Stepwise substitutions in a minibinder designed against an N-acetyltransferase

The target was an N-acetyltransferase from Hyphomicrobiales.

Target sequence: MRVAPELDGLEVREETGADTATIHNLVTCAFDSGLEARLVDRLRADGDLVLSLVAELNGKIVGYAGFSRLAIQGRALKATALAPVAVARTYRRRGIATALVREGIRRLEEADENLVFVLGDPPFYQRFGFDGRVARQYCAQWSGPAFMALELARRVEPDSRPKVQYPAAFDIFG

Starting binder sequence: MSDEEIFREQKKRQREILLDLAKEKGLSDSKVKSFLYLFTQIFTEAFLDYFGDNFDEFFERRKKLFLEYLR

This is the structural model for those sequences.
């Protein structure tokens, strides 16, 4: 899929230590809430970020996607949760969120990750192969019609529904 | 009113509607907080790539999804 011409030069890269305040502000503004930015800060402090990507255009960070470690109870599976995804309001509708998610998936495939979980709008995430049927094979706090998973390395068909454990940082939501 | 102000007012109104629905279903305070997180995530994600074309369409789809989640 082609990116709009004004997005020539968009770079998706891992965050650096210099980016943390900018990421916090971007996420806060995108959600109009401090909760998601505090989630990211807490995940970073706890060492739970597996992949922390920024989208940069013309030297400006305009998007963010975080992937954090998930534990699958009783299984030796490498899994992550995709959250949050944020794009600066004036840069929306240009494929930036799509670029962040695609690059994140590519990097997790290279790292031999097994699963990515997401809680989100099904029409958006289904385009990347996220599937509610895969997620229903697991038991999670937010199990339901918006809870989806993507299998990266191999098919996983558990006999019972193993529990998915989110990092403690997510407890700030509830 | 700017687009940002419209977005914030619509988000606030949607939060109020979902809180009323949660109370109507008799959900605990913990579930209400979890549903606000779900609602915030889905709304912002829809705003990332889809929102600019039809905000009302995204809101109605999101409301339907929320109601299915409560069943």
């Amino acid at each position: 899929m082609r990116v709009a011409p004004e997005l020539d030069g968009l770079e998706v890269r891992e965050e650096t230590g210099a980016d943390t305040a900018t990421i916090h502000n971007l996420v806060t503004c995108a959600f109009d809430s401090g909760l998601e930015a505090r989630l990211v800060d807490r995940l970073r402090a706890d060492g739970d970020l597996v992949l922390s990507l920024v989208a940069e255009l013309n030297g400006k960070i305009v998007g963010y996607a975080g992937f954090s470690r998930l534990a699958i109870q009783g299984r030796a599976l490498k899994a992550t949760a995709l959250a949050p995804v944020a794009v600066a309001r004036t840069y929306r509708r240009r494929g930036i969120a799509t670029a962040l998610v695609r690059e994140g998936i590519r990097r997790l495939e290279e790292a031999d990750e097994n699963l990515v979980f997401v809680l989100g709008d099904p029409p958006f995430y289904q385009r990347f192969g996220f599937d509610g049927r895969v997620a229903r094979q697991y038991c999670a706090q937010w199990s339901g019609p918006a809870f989806m998973a993507l299998e990266l390395a191999r098919r996983v068909e558990p006999d019972s529904r193993p529990k998915v454990q989110y990092p403690a940082a997510f407890d700030i939501f509830g | 009113m700017s687009d940002e102000e419209i977005f914030r007012e619509q988000k606030k109104r949607q939060r109020e509607i979902l809180l009323d629905l949660a109370k109507e279903k008799g959900l605990s305070d913990s579930k209400v907080k979890s549903f606000l997180y779900l609602f915030t995530q889905i709304f912002t994600e829809a705003f990332l790539d889809y929102f600019g074309d039809n905000f009302d369409e995204f809101f109605e789809r999101r409301k339907k999804l929320f109601l299915e989640y409560l069943r």

All structures and outcomes below were computed, and none was confirmed by experiment.

The first step was E4→D in helix 1 of the binder, where the glutamate lay against target R89 and formed a salt bridge with it. Predicted binding was essentially unchanged, and the starting design remained the baseline. The shorter aspartate kept the salt bridge, which suggested that charge mattered more here than reach.

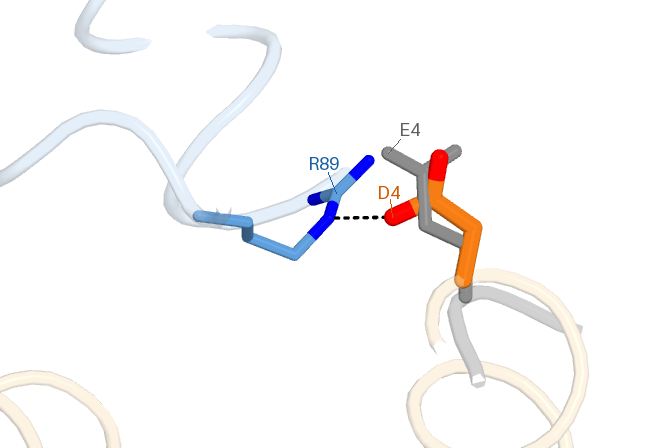
Binder E4→D beside target R89, with the old side chain in gray, the new one in orange and target residues in blue. Throughout, dashed lines are the polar contacts of just the one model drawn; some don't hold up in repeat predictions, and the text doesn't count them.

Step 2 combined F47→I/Y50→F/L65→K. In binder helix 3, F47 had touched target R92 and Y50 had touched P123 and F124, while L65 in helix 4 had rested on the target's P122 and P145. The variant was predicted to bind worse and was set aside. It could not be placed reliably on the target. A lysine may have been a poor partner for prolines, but no substitution could be singled out.

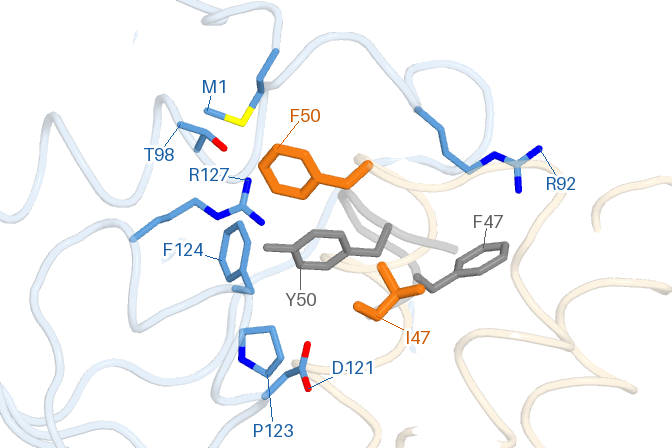
Binder Y50→F and F47→I, with target residues including R92, P123 and F124.

Step 3 made L38→E in helix 2, replacing a leucine that lay against target L119. The calculation disfavored it, and L38 was retained. No dependable binding arrangement emerged, plausibly because a carboxylate is costly to bury against a hydrocarbon side chain.

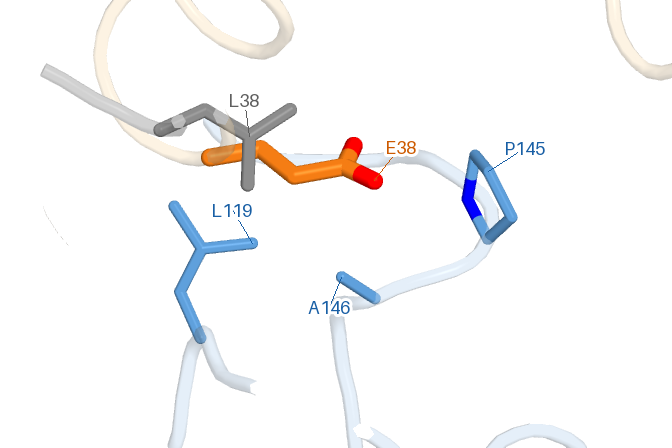
Binder L38→E near target L119, P145 and A146.

Step 4 tested K33→L, also in helix 2, where the lysine only grazed target F173 and G174. This variant was expected to be a weaker binder and was dropped. Its position on the target was uncertain, and the marginal contacts of the lysine did not explain the loss.

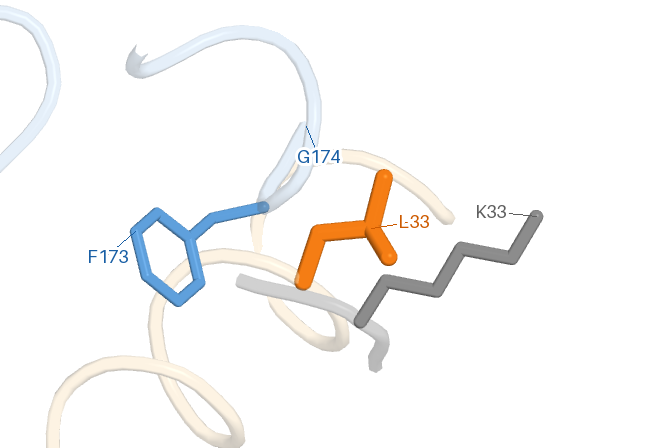
Binder K33→L beside target F173 and G174.

Step 5 introduced F7→D/D49→W/D53→S. Binder F7 had lain against target R89, D49 in helix 3 had touched A97 and hydrogen-bonded to T98, and the loop residue D53 had brushed R93. The combination was predicted to bind worse, leaving the baseline as it was. The model again found no trustworthy placement. Tryptophan may have been too bulky for the polar contact made by D49, although the other substitutions could also have contributed.

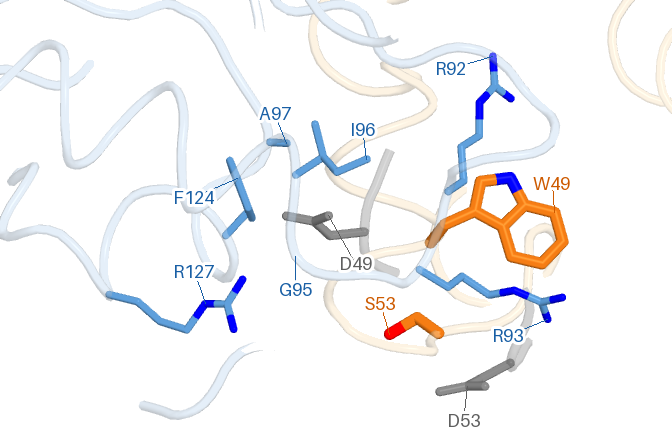
Binder D49→W and D53→S, laid onto the earlier design's pose, near target R93, I96, A97 and F124.

Step 6 brought together S30→K/F47→S/L65→V. Binder S30, in helix 2, had no lasting contact with the target, whereas F47 touched target R92 and L65 touched P122 and P145. The calculation favored this variant, which became the baseline. S47 hydrogen-bonded to target D121, V65 sat against P145 and A146, and K30 made no persistent contact. Binder E45 also gave up a hydrogen bond to target Y125 and gained a salt bridge with R92. Smaller side chains may have let helices 3 and 4 settle more closely, but the gain could be assigned only to the whole set.

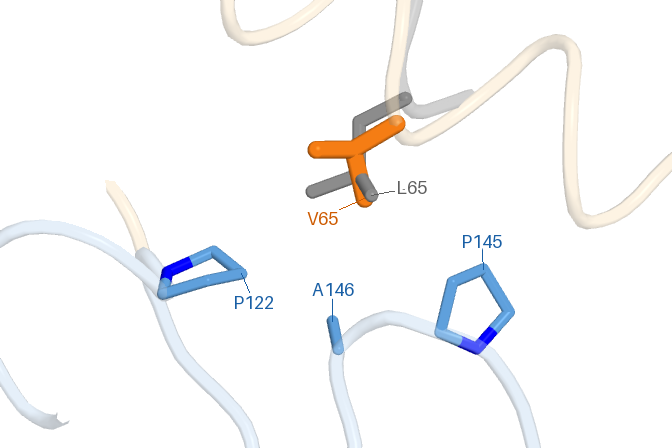
Binder L65→V against target P122, P145 and A146.

Step 7 made T44→Q in the loop between binder helices 2 and 3. In the new baseline, the threonine no longer held a consistent contact with the target. The variant was predicted to bind far better and was carried forward. Q44 lay against target F31 and hydrogen-bonded to the backbone of V85. Its greater length probably let it span a gap that threonine could not, and deliver an amide to polar groups beyond the phenyl ring.

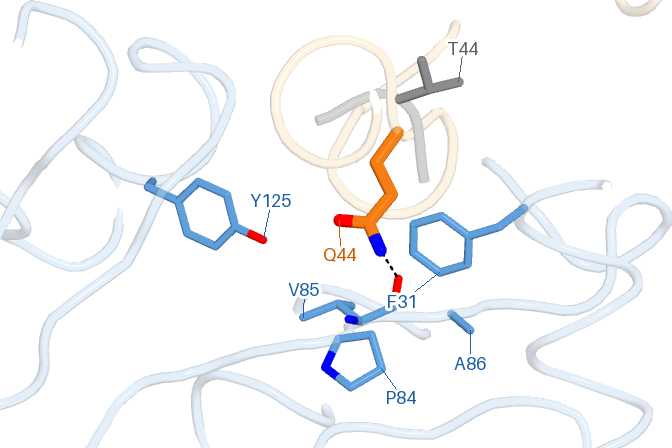
Binder Q44 from the T44→Q substitution, with target F31, P84, V85, A86 and Y125.

Step 8 was Y37→F in helix 2, where the tyrosine sat among target L119, W142, F170 and F173. The result was expected to be a stronger binder and replaced the baseline. Phenylalanine kept the same neighbors, so the likely benefit was the removal of a hydroxyl from a hydrophobic pocket. Elsewhere, binder A46 gained contact with target V85 and V65 with P122. The hydrogen bond from Q44 to V85 disappeared, suggesting that the value of the glutamine did not rest on that particular bond.

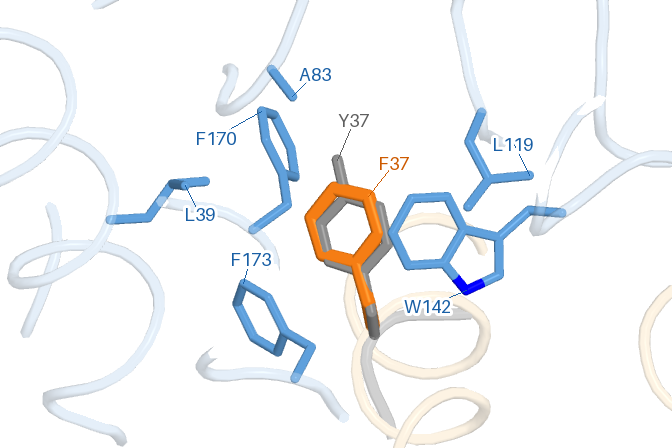
Binder Y37→F among target L119, W142, F170 and F173.

Step 9 repeated E4→D on this baseline, in which E4 again touched target R89 and paired with its charge. The calculation was indifferent to the exchange, and E4 stayed. Aspartate formed salt bridges with both R89 and R92, yet the added pairing brought no clear benefit, perhaps because water weakens ion pairs at the edge of an interface.

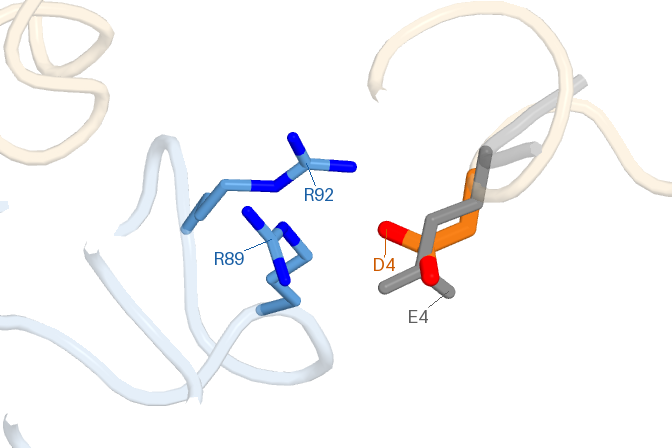
Binder E4→D with target R89 and R92.

Step 10 joined E4→D/L27→F/K33→A. Binder E4 was paired with target R89, the loop residue L27 had no regular target partner, and K33 now lay against F173 and G174. The variant was predicted to bind far worse and was discarded. D4 kept the salt bridge, but neither F27 nor A33 engaged the target. The binder shifted, and its S34 lost backbone hydrogen bonds to target W142 and F173. Since E4→D alone had been neutral, the other substitutions were the likelier cause. K33→A would fit the earlier result with leucine, but an effect of L27→F on the binder's fold could not be excluded.

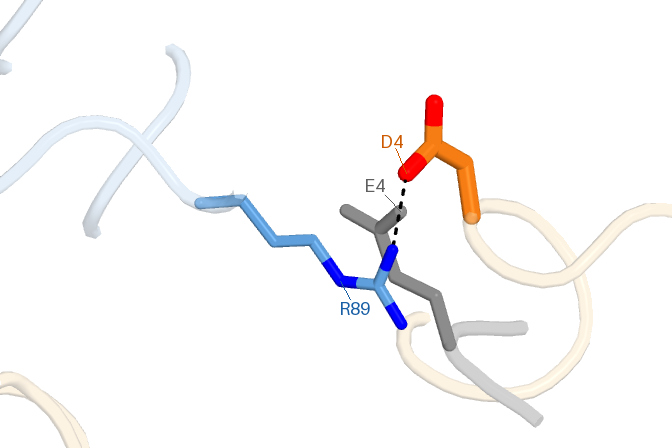
Binder E4→D next to target R89.

Step 11 tested D49→Y. By this stage, binder D49 hydrogen-bonded to the backbone of target R93, I96, A97 and T98, and touched G95, A97 and F124. The calculation strongly disfavored the substitution, so D49 was kept. Tyrosine retained only the contact with F124. Target I96 to T98 lie at the start of a helix, where exposed backbone NH groups and a partial positive charge suit a carboxylate. The aspartate probably capped this helix in a way that a large aromatic side chain could not.

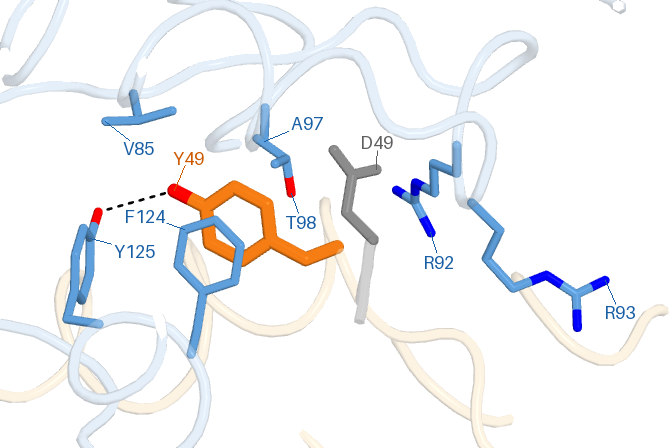
Binder D49→Y, with target residues including R93, A97, T98 and F124.

Step 12 combined R8→E/E45→S/Y50→N. Binder R8, in helix 1, had formed a salt bridge with target D32 while lying near the like-charged R89. Conversely, E45 in helix 3 had paired with R89 and R92 while lying near D32, and Y50 had touched R127. The variant was expected to be a weaker binder and was not adopted. In a shifted pose, E8 paired with target R89 and R92, S45 hydrogen-bonded to the backbone of D121 and touched Y125, and N50 barely reached the target. Binder helix 2 lost hydrogen bonds from S34 to W142 and from T40 to E36. The new contacts apparently did not compensate, though the separate effects were unresolved.

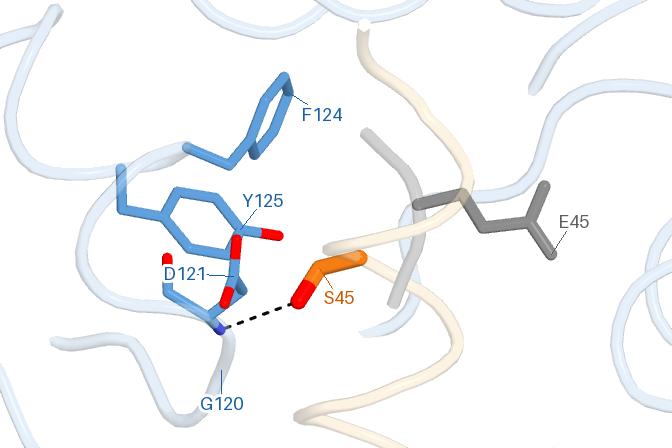
Binder E45→S, with the old binder laid onto the new pose, near target G120, D121, F124 and Y125.

Step 13 made S47→A in helix 3, where the serine lay against target F124. The variant was predicted to bind much worse, and the serine was retained. Alanine touched D121 instead, while binder L36 and V65 lost their contacts with target L35 and P122, respectively. Small size was evidently not sufficient, and the hydroxyl may have mattered. However, its hydrogen bond to D121 from step 6 was absent in this baseline, so the contacts did not explain the size of the loss.

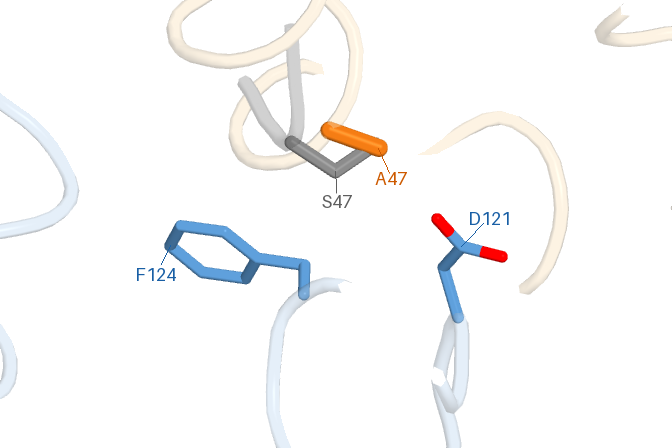
Binder S47→A near target D121 and F124.

Step 14 tested D49→M, again replacing the aspartate bonded to the backbone of target R93 and I96 to T98. A far weaker binder was expected, and the baseline stood. Methionine touched target F124 and R127 but made none of those hydrogen bonds, and new bonds from binder E45 to Y125 and S47 to R92 did not make up for them. That a flexible side chain fared as poorly as tyrosine pointed to the missing carboxylate more than to ring bulk.

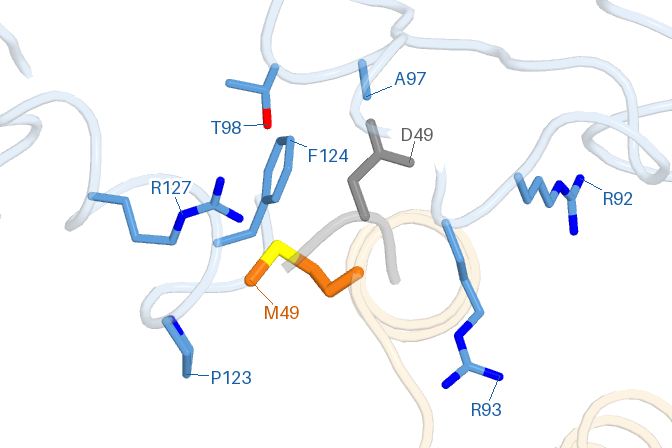
Binder D49→M, with target residues including R93, A97, T98, F124 and R127.

Step 15 made F37→Q, replacing the ring held among target L119, W142, F170 and F173. It was heavily disfavored by the calculation and was not kept. Glutamine left the pocket and touched only target L35. The binder moved, losing the backbone hydrogen bonds of S34 and the salt bridge from R8 to target D32. Together with step 8, this suggested that the pocket anchored helix 2 and preferred a nonpolar ring.

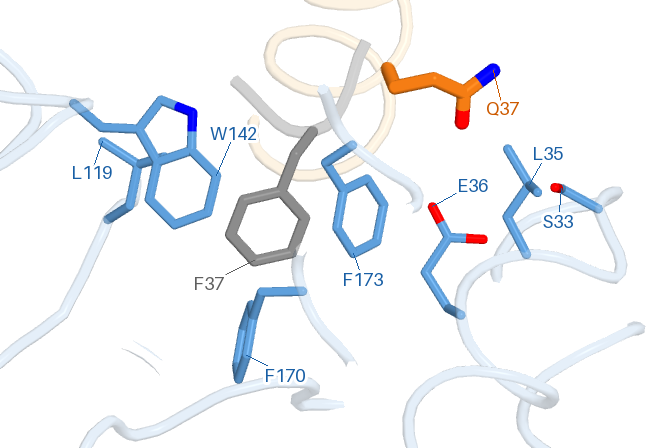
Binder F37→Q, with target L35, L119, W142, F170 and F173.

Step 16 introduced L38→Y/D49→N/Y69→P. Binder L38 had touched target L119, and D49 had bonded to the backbone at the helix start. Y69, in helix 4, had lain along target S143 to A146 and hydrogen-bonded to the backbone of W142 and A146. The variant was predicted to bind far worse and was rejected. The pose shifted, and although Y38 reached target L119, W142 and A146 and bonded to the backbone of G144, P69 lost hold of the target and N49 kept only a backbone hydrogen bond to R93. Asparagine lacks the charge suited to the helix start, and proline tends to disrupt helices, so either or both could have contributed.

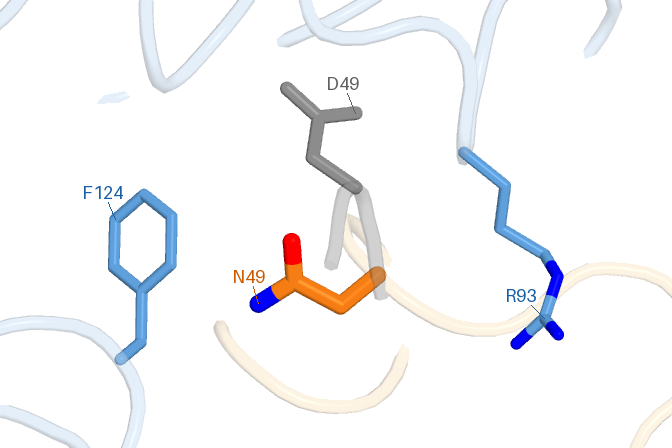
Binder D49→N, with the old binder laid onto the new pose, near target R93 and F124.

The best design was the baseline reached at step 8, carrying S30→K/Y37→F/T44→Q/F47→S/L65→V. It was predicted to bind far better than the starting design, and its interface was modelled with confidence.

Final binder sequence: MSDEEIFREQKKRQREILLDLAKEKGLSDKKVKSFLFLFTQIFQEASLDYFGDNFDEFFERRKKVFLEYLR

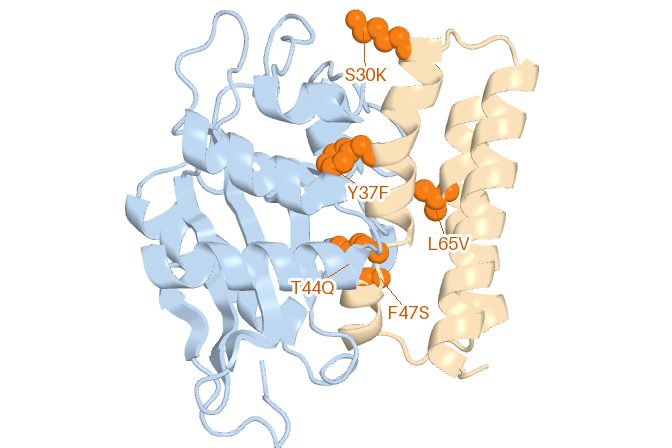
The final complex, with the target in pale blue, the binder in pale orange and side chains that differ from the start as orange spheres.

Overall, the predictions favored a nonpolar aromatic ring at binder position 37, in the pocket of target L119, W142, F170 and F173, and an aspartate at 49, against the backbone of R93 and I96 to T98. They also favored a long polar side chain at 44, where glutamine lay against target F31 and, in the final model, hydrogen-bonded to Y125. Serine was preferred to alanine at 47, leucine to glutamate at 38, and lysine to leucine at 33. Binder V65 and Y69 covered the target loop around P145, although neither was tested alone. Either acidic residue served at position 4, opposite target R89. The calculations argued against a polar amide in the aromatic pocket, a negative charge beside target L119, and any of the tested replacements for binder D49.